# Nanobody Variants Against Methionine Sulfoxide Reductase A

The target is methionine sulfoxide reductase A from Photobacterium, possibly one domain of it.

Target sequence: MSLKIKCEHMELTDLIKAVVSDYIEKMMVIDPEFKHLHVDIIKEDTGYAVDLNMDTEVFHKVSAKAHNVNLEECIKEAFFHFEKVVEKKAAHQ

Starting nanobody, numbered sequentially along the chain: QVQLVESGGGLVQVGGSLRLSCVVSGSTFDFFIMGWYRQAPGKRREMVADIFSNGSEDYAGSVKGRFTISRDNAKKTSYLQMNNVKPEDTGVYYCRLLDDEMYWGQGTQVTVSS

Here is the predicted structure of the unmutated complex.
């Protein structure tokens, strides 16, 4: 199991780490043996972009993206999108 | 290369106490979250406690008031003090560190007996 958080054009702050940690805990309920999670956060001229890429044992590769002028909301939207994809996959199992 | 070594596990009687330790080794040490997770036989790994670099603590509801997490940055060590243990506390306890990357220990067995 591994995590990588990468920030471009901005600093990786304690707020970012805390929010990501909360969502990792939620994902560990669904698939505690996930292989990799990559979180890429980019500061843009008018907001942020967040890309999530996860390799899980159960669902394999899953990705989600979000854009928002507010950083915390951008991270939340990306993880919300990801959770919806996982919920749909779990419902068809 | 970061390595985590848990210790202090073993057999403990219901209502007893046990203290777990996690020693971090590597060239440098500065982790945002140090934490403890556990996995009971046939169950998923679950969070037990986390401690942030600012000293904030977070606990699973099932252990709140009974377990205490702490950290000693000079010794590069996290501690889990387990008091008033119950049979449902039996499992393998894993140390976790989180910053821009996540690290896991190999685990230490805790068995609560009557």
């Amino acid at each position: 199991m591994s995590l990588k958080i990468k920030c471009e054009h901005m600093e990786l702050t304690d707020l970012i780490k805390a929010v990501v940690s909360d969502y990792i805990e939620k994902m560990m309920v669904i698939d505690p043996e996930f292989k990799h999670l990559h979180v890429d956060i980019i500061k843009e001229d008018t907001g942020y972009a967040v890309d999530l890429n996860m390799d899980t044992e159960v669902f394999h590769k899953v990705s989600a993206k979000a854009h928002n002028v507010n950083l915390e909301e951008c991270i939340k939207e990306a993880f919300f999108h990801f959770e919806k994809v996982v919920e749909k996959k779990a419902a068809h199992q | 290369q970061v390595q985590l070594v848990e210790s202090g596990g073993g057999l403990v009687q219901v209502g007893g106490s046990l203290r777990l330790s996690c020693v971090v080794s590597g060239s440098t040490f500065d982790f945002f979250i140090m934490g403890w997770y556990r996995q009971a036989p046939g169950k998923r790994r679950e969070m037990v406690a986390d401690i942030f670099s600012n000293g904030s603590e977070d606990y699973a509801g099932s252990v709140k008031g009974r377990f205490t997490i702490s950290r000693d940055n000079a010794k590069k060590t996290s501690y889990l003090q387990m008091n008033n243990v119950k049979p449902e506390d039996t499992g393998v306890y894993y140390c976790r560190l989180l910053d821009d990357e996540m690290y896991w220990g190999q685990g230490t067995q805790v068995t609560v007996s009557s």

The structures and binding outcomes below are all computed estimates; none has been measured in an experiment.

## Variant 1: F32→Y / I33→L / R96→T / D100→R

Checked F32→Y / I33→L / R96→T / D100→R in silico; looks like a large binder downgrade. In the parent sequence, binder F32 (CDR1) rests against target D14, K17 and A18, while I33 and R96 make only marginal contacts. Binder D100 (CDR3) forms a salt bridge with target K4 and a backbone-to-backbone hydrogen bond with I5. The variant's own pose is too uncertain to read. D100→R probably hurts by setting a positive charge near positive K4, though three other substitutions come with it. The starting design remains the parent.

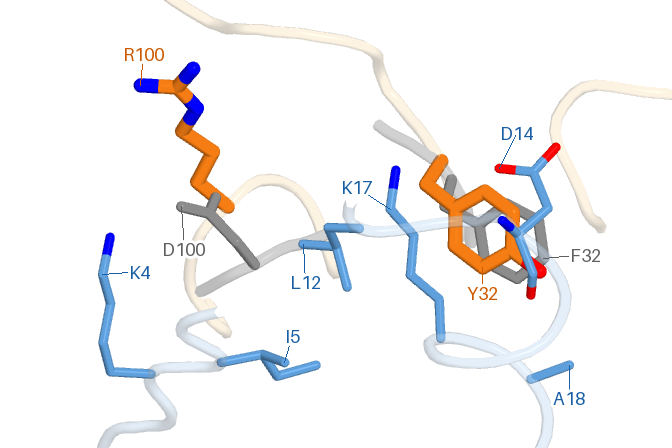
Close-up of F32→Y and D100→R laid onto the earlier design's pose, with the old side chains gray, the new ones orange, and target residues including K4, I5, D14 and K17 blue. Only one of the repeated predictions is pictured each time, with dashes for its possible hydrogen bonds; some don't hold up in repeat predictions, and the text doesn't count them.

## Variant 2: F31→N / D100→E

Following F31→N / D100→E, predicted binding to the target is reduced. Binder F31 (CDR1) has no steady contact in the parent, so its exchange for a polar side chain removes nothing visible. D100→E keeps the negative charge that pairs with target K4 but lengthens the side chain. No new contacts can be assigned with confidence, and the old ones don't explain the loss. The parent is unchanged.

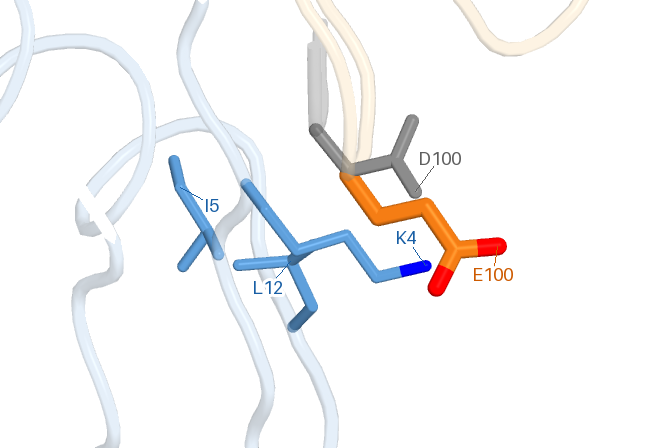
Close-up of D100→E, with target residues K4, I5 and L12.

## Variant 3: F32→D / R96→L / D99→Y / D100→R

Entry for F32→D / R96→L / D99→Y / D100→R: relative to the parent sequence, predicted binding deteriorates sharply. Binder D99 (CDR3) forms a salt bridge with target K17 in the parent, next to the D100 pairing with K4. Tyrosine gives up the first charge and arginine reverses the second, a plausible reason for the drop. F32→D also replaces a greasy ring with an acid, and R96→L removes a positive charge, so the blame can't be divided. The replacement contacts are unresolved, and the parent stays.

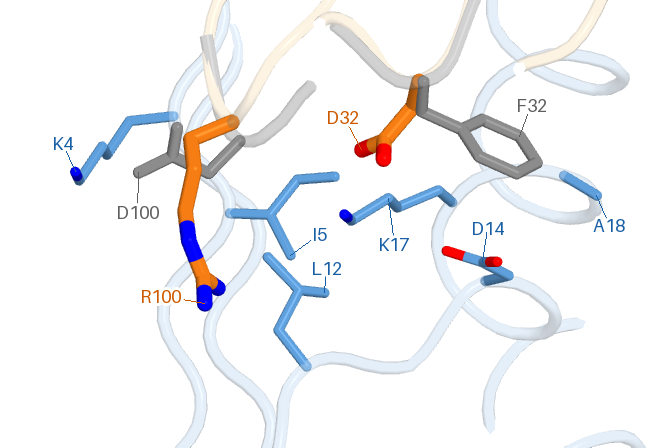
Close-up of D100→R and F32→D laid onto the earlier design's pose, with target residues including K4, I5, D14, K17 and A18.

## Variant 4: S53→V / D100→E

Carrying S53→V / D100→E, the binder is predicted to attach to the target far less firmly. Binder S53 (CDR2) only grazes target D14 in the parent. Valine gives up serine's hydroxyl, and with it some ability to interact with an acid. That seems a small change for so large a drop, and D100→E again preserves charge. With the variant's pose unsettled, the contacts leave the result unexplained. The parent carries on.

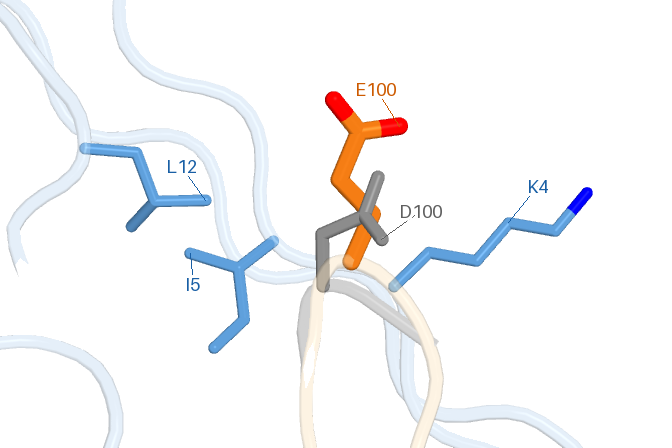
Close-up of D100→E, with target residues K4, I5 and L12.

## Variant 5: F52→W / R96→N / D99→K / D100→N

The short version for F52→W / R96→N / D99→K / D100→N: likely much worse binding. D99→K turns the partner of target K17 into another lysine, and D100→N neutralizes the partner of K4. Losing both attractions is the likeliest problem. Binder F52 (CDR2) has only a slight contact with target A18, and the effect of a larger ring there can't be separated out. The model gives no dependable new contacts. The parent is retained.

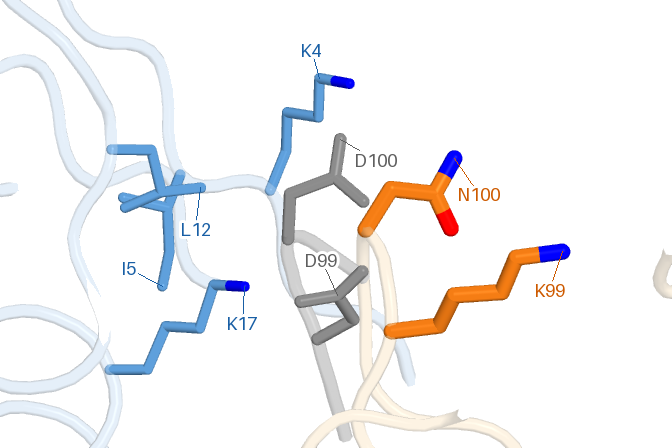
Close-up of D100→N and D99→K laid onto the earlier design's pose, with target residues K4, I5, L12 and K17.

## Variant 6: F32→Y / N54→D / E57→T / D100→E

The F32→Y / N54→D / E57→T / D100→E variant is set against the parent sequence, and its predicted binding is found to be far inferior. Tyrosine keeps the aromatic ring of F32 and adds a hydroxyl; glutamate keeps the charge of D100. Binder N54 and E57 (both CDR2) have no steady target contact before the change. Nothing in the parent's contacts accounts for the size of the loss, and the new arrangement is unclear. The parent holds.

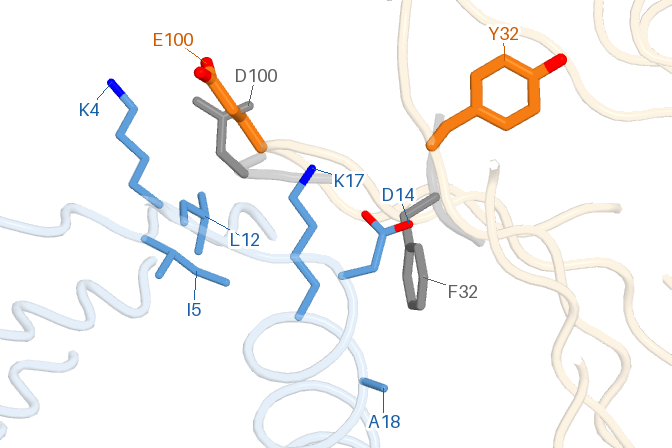
Close-up of D100→E and F32→Y, with target residues including K4, I5, D14, K17 and A18.

## Variant 7: F32→V / S53→T / R96→Y / D99→Q

Checked F32→V / S53→T / R96→Y / D99→Q in silico; looks like a strong binder downgrade. Glutamine is polar but uncharged, so it can't keep the salt bridge between D99 and target K17. Valine is also smaller than the phenylalanine that covers D14, K17 and A18. Either loss could matter, and the variant's placement is too doubtful to choose between them. No substitution is carried forward.

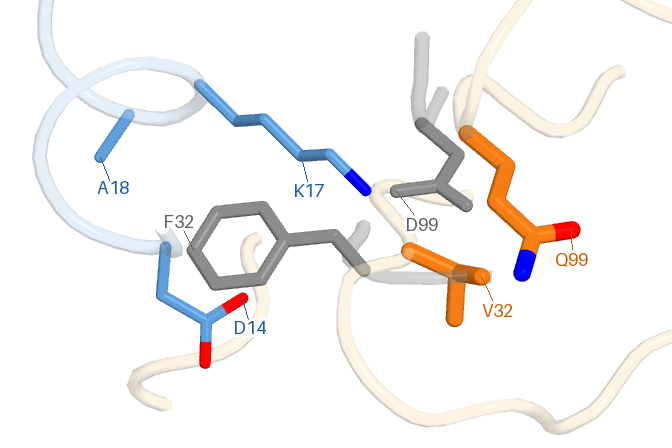
Close-up of F32→V and D99→Q, with target residues D14, K17 and A18.

## Variant 8: F32→M / D50→Y / D99→Q / D100→Q

Following F32→M / D50→Y / D99→Q / D100→Q, predicted binding to the target is greatly reduced. Both CDR3 aspartates become neutral, which removes the charge pairing with target K17 and K4 and probably weakens the interface. D50→Y takes a negative charge away from the neighborhood of target E25, where like charges should repel, yet the combination still falls. Its contacts can't be traced reliably. The parent is kept.

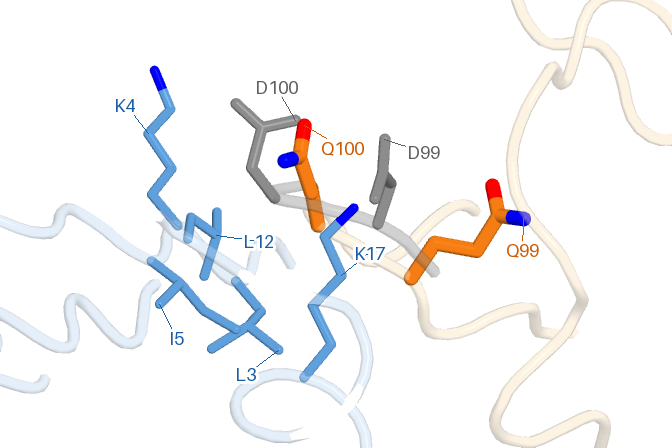
Close-up of D100→Q and D99→Q, with target residues L3, K4, I5, L12 and K17.

## Variant 9: F32→Y / F52→Y / S53→Y / E101→S

Entry for F32→Y / F52→Y / S53→Y / E101→S: relative to the parent sequence, predicted binding deteriorates markedly. Binder E101 (CDR3) lies against target K4 in the parent and forms a salt bridge with it. Serine is short and neutral, so losing that attraction is a reasonable suspect. Three tyrosines arrive at the same time, however, and the model doesn't show securely where they go. The parent remains in place.

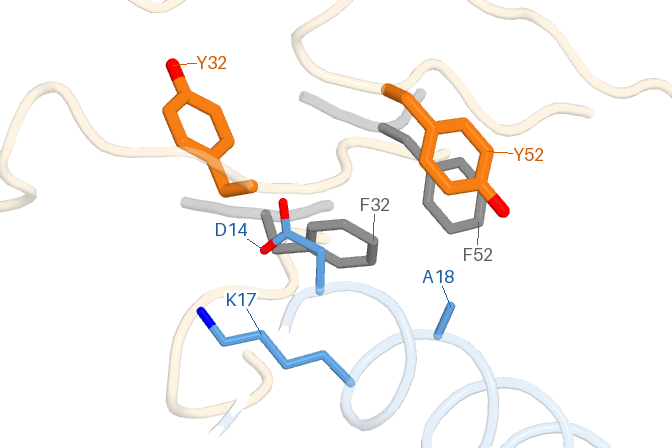
Close-up of F32→Y and F52→Y, with target residues D14, K17 and A18.

## Variant 10: F32→L / L98→V / D99→V / E101→D

Carrying F32→L / L98→V / D99→V / E101→D, the binder is expected to attach to the target far less firmly. Valine at position 99 can't pair with target K17, which is the clearest chemical loss. Binder L98 (CDR3) sits against target L3 and S21, and valine offers slightly less surface there. E101→D keeps its charge on a shorter side chain. These effects are inseparable, with no trustworthy new pose. The parent continues.

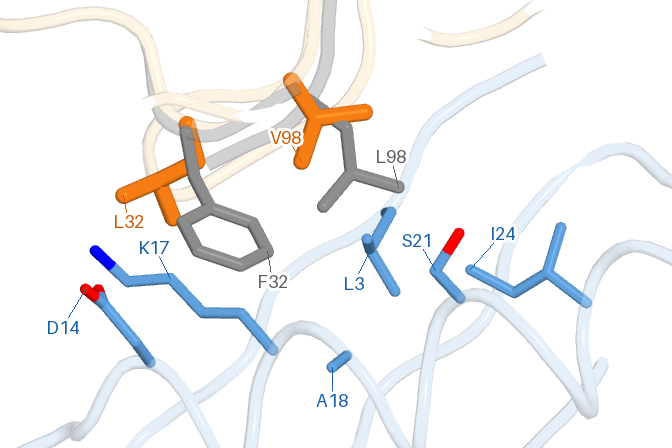
Close-up of F32→L and L98→V laid onto the earlier design's pose, with target residues including L3, D14, K17, A18 and S21.

## Variant 11: F32→Y / D50→N / D100→E / M102→K

The short version for F32→Y / D50→N / D100→E / M102→K: likely much worse binding. Binder M102 (CDR3) nestles against target L3 and F34 in the parent. Lysine puts a charge where a greasy side chain meets greasy neighbors, a likely source of trouble. D50→N relieves the like charge near target E25, but no benefit shows in the total. The new contacts are indistinct. The parent stands.

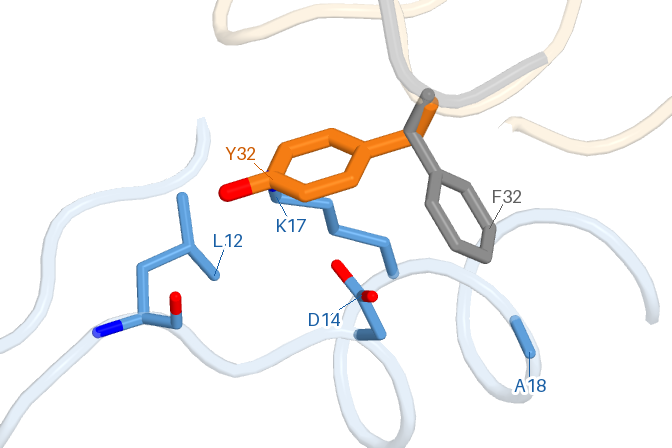
Close-up of F32→Y laid onto the earlier design's pose, with target residues L12, D14, K17 and A18.

## Variant 12: D58→N / E101→S

The D58→N / E101→S variant is set against the parent sequence, and its predicted binding is found to be inferior. Binder D58 (CDR2) is an acid close to the acidic target E25, so asparagine removes a repulsion. E101→S meanwhile gives up the charge that pairs with target K4, which may outweigh that relief. The pose is too vague to confirm the balance. Neither substitution is kept.

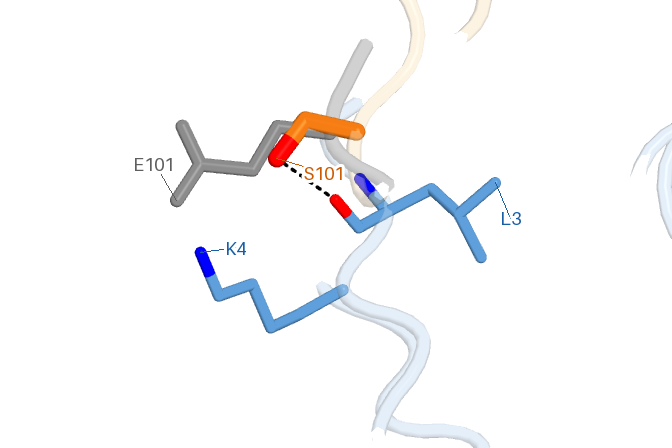
Close-up of E101→S, with target residues L3 and K4.

## Variant 13: F32→Y / D50→L / F52→I / D99→N

Checked F32→Y / D50→L / F52→I / D99→N in silico; looks like a binder downgrade. Asparagine is close to aspartate in size but lacks its charge, so the salt bridge to target K17 can't persist. That probably contributes. D50→L and F52→I change CDR2 together, and their separate effects stay hidden because the modelled contacts are uncertain. The parent is still the starting design.

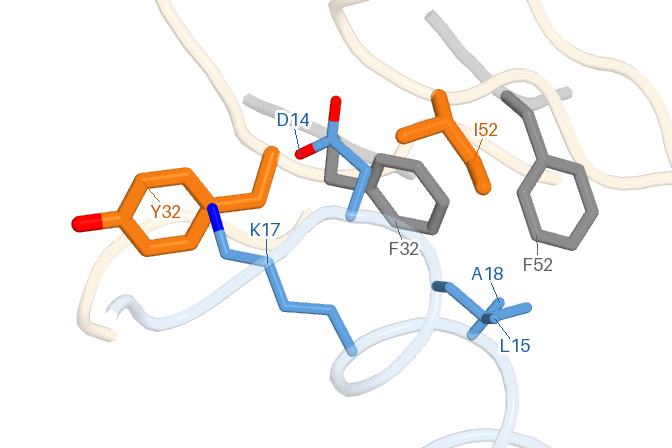
Close-up of F32→Y and F52→I, with target residues D14, L15, K17 and A18.

## Variant 14: D58→K / D100→E

Following D58→K / D100→E, predicted binding to the target is greatly enhanced. Where D58 sits as a like charge near target E25, K58 forms salt bridges with D22 and E25. E100 loses the salt bridge to K4 but keeps the backbone-to-backbone hydrogen bond with I5. Binder M47 (framework) now also rests on E25. The charge reversal at 58 is the likelier cause, since D100→E also appears in variants that fall, but neither change is tested alone. Both enter the new parent.

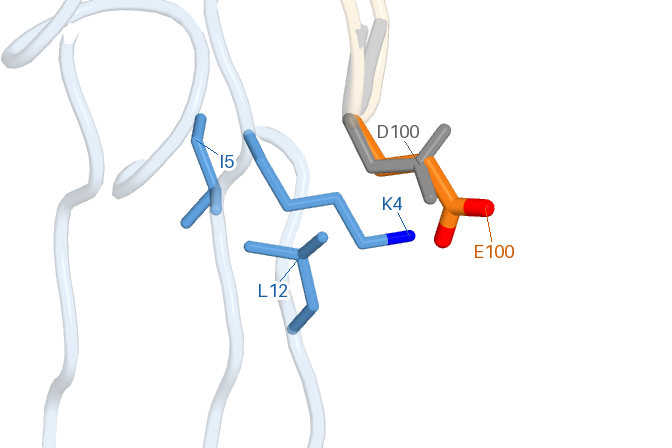
Close-up of D100→E, with target residues K4, I5 and L12.

## Variant 15: F29→S / F31→G / F32→Y / M34→A

Entry for F29→S / F31→G / F32→Y / M34→A: relative to the parent sequence, predicted binding improves. G31 gains a hydrogen bond from its backbone to target K17, whereas F31 had no steady contact. Y32 now only brushes K17, but binder I33 settles against K17, F52 against A18, and S53 hydrogen-bonds to D14. Binder R44 loses a hydrogen bond to the backbone of I30. The new CDR1 and CDR2 contacts plausibly outweigh the losses, with credit shared. All four substitutions join the parent.

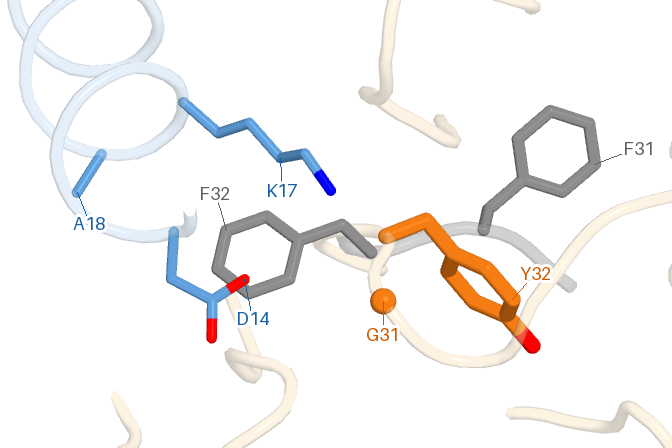
Close-up of F32→Y and F31→G, with target residues D14, K17 and A18.

## Variant 16: G31→E / A34→M / E100→D / E101→S

Carrying G31→E / A34→M / E100→D / E101→S, the binder is predicted to attach to the target less firmly. E31 keeps the backbone hydrogen bond to target K17, and D100 regains the salt bridge with K4. Against this, S101 makes only faint contact with L3 and K4, L98 loses its packing on L3, and Y37 trades M28 for a hydrogen bond to E25. The smaller serine may cost useful surface. None of the four is adopted.

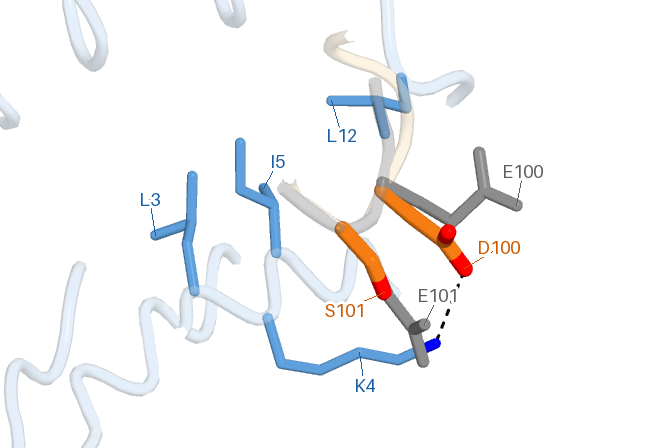
Close-up of E100→D and E101→S, with target residues L3, K4, I5 and L12.

## The Final Design

The best design is variant 15, which carries the substitutions from variants 14 and 15. It is predicted to bind far better than the starting design, with moderate confidence in its interface.

Final sequence: QVQLVESGGGLVQVGGSLRLSCVVSGSTSDGYIAGWYRQAPGKRREMVADIFSNGSEKYAGSVKGRFTISRDNAKKTSYLQMNNVKPEDTGVYYCRLLDEEMYWGQGTQVTVSS

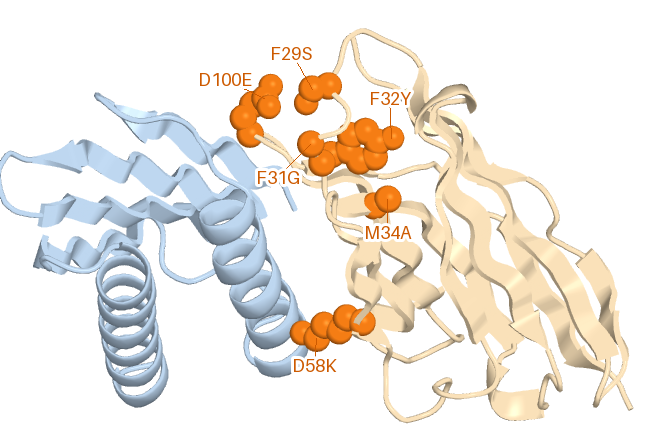
The whole final complex, with the target pale blue, the binder pale orange, and side chains that differ from the start shown as orange spheres.

## What This Target Wants from a Binder

The predictions favor matching charge to charge. Near target D22 and E25, they favor a lysine at binder position 58. Facing target K17, they favor keeping D99: every replacement tried there, whether neutral, greasy or positive, belongs to a variant that falls. E101 is best kept beside K4, as serine appears only in weaker variants. Position 100 is subtler. Both acids occur in good designs, while arginine, asparagine and glutamine appear only in poor combinations.

Greasy contacts fill the gaps: L98 and M102 near target L3, F52 on A18, and Y37, R45 and W104 around M28. The predictions give no reason to put a charge at 102. In CDR1, a glycine at 31 suits the backbone bond to K17, and Y32 is acceptable in that setting, though it also occurs in several losing variants.

D50 remains an open question. It still sits near like-charged E25, but its replacements were tested only in mixed company. Most of these lessons come from combined substitutions, so they are best treated as leads to test one at a time.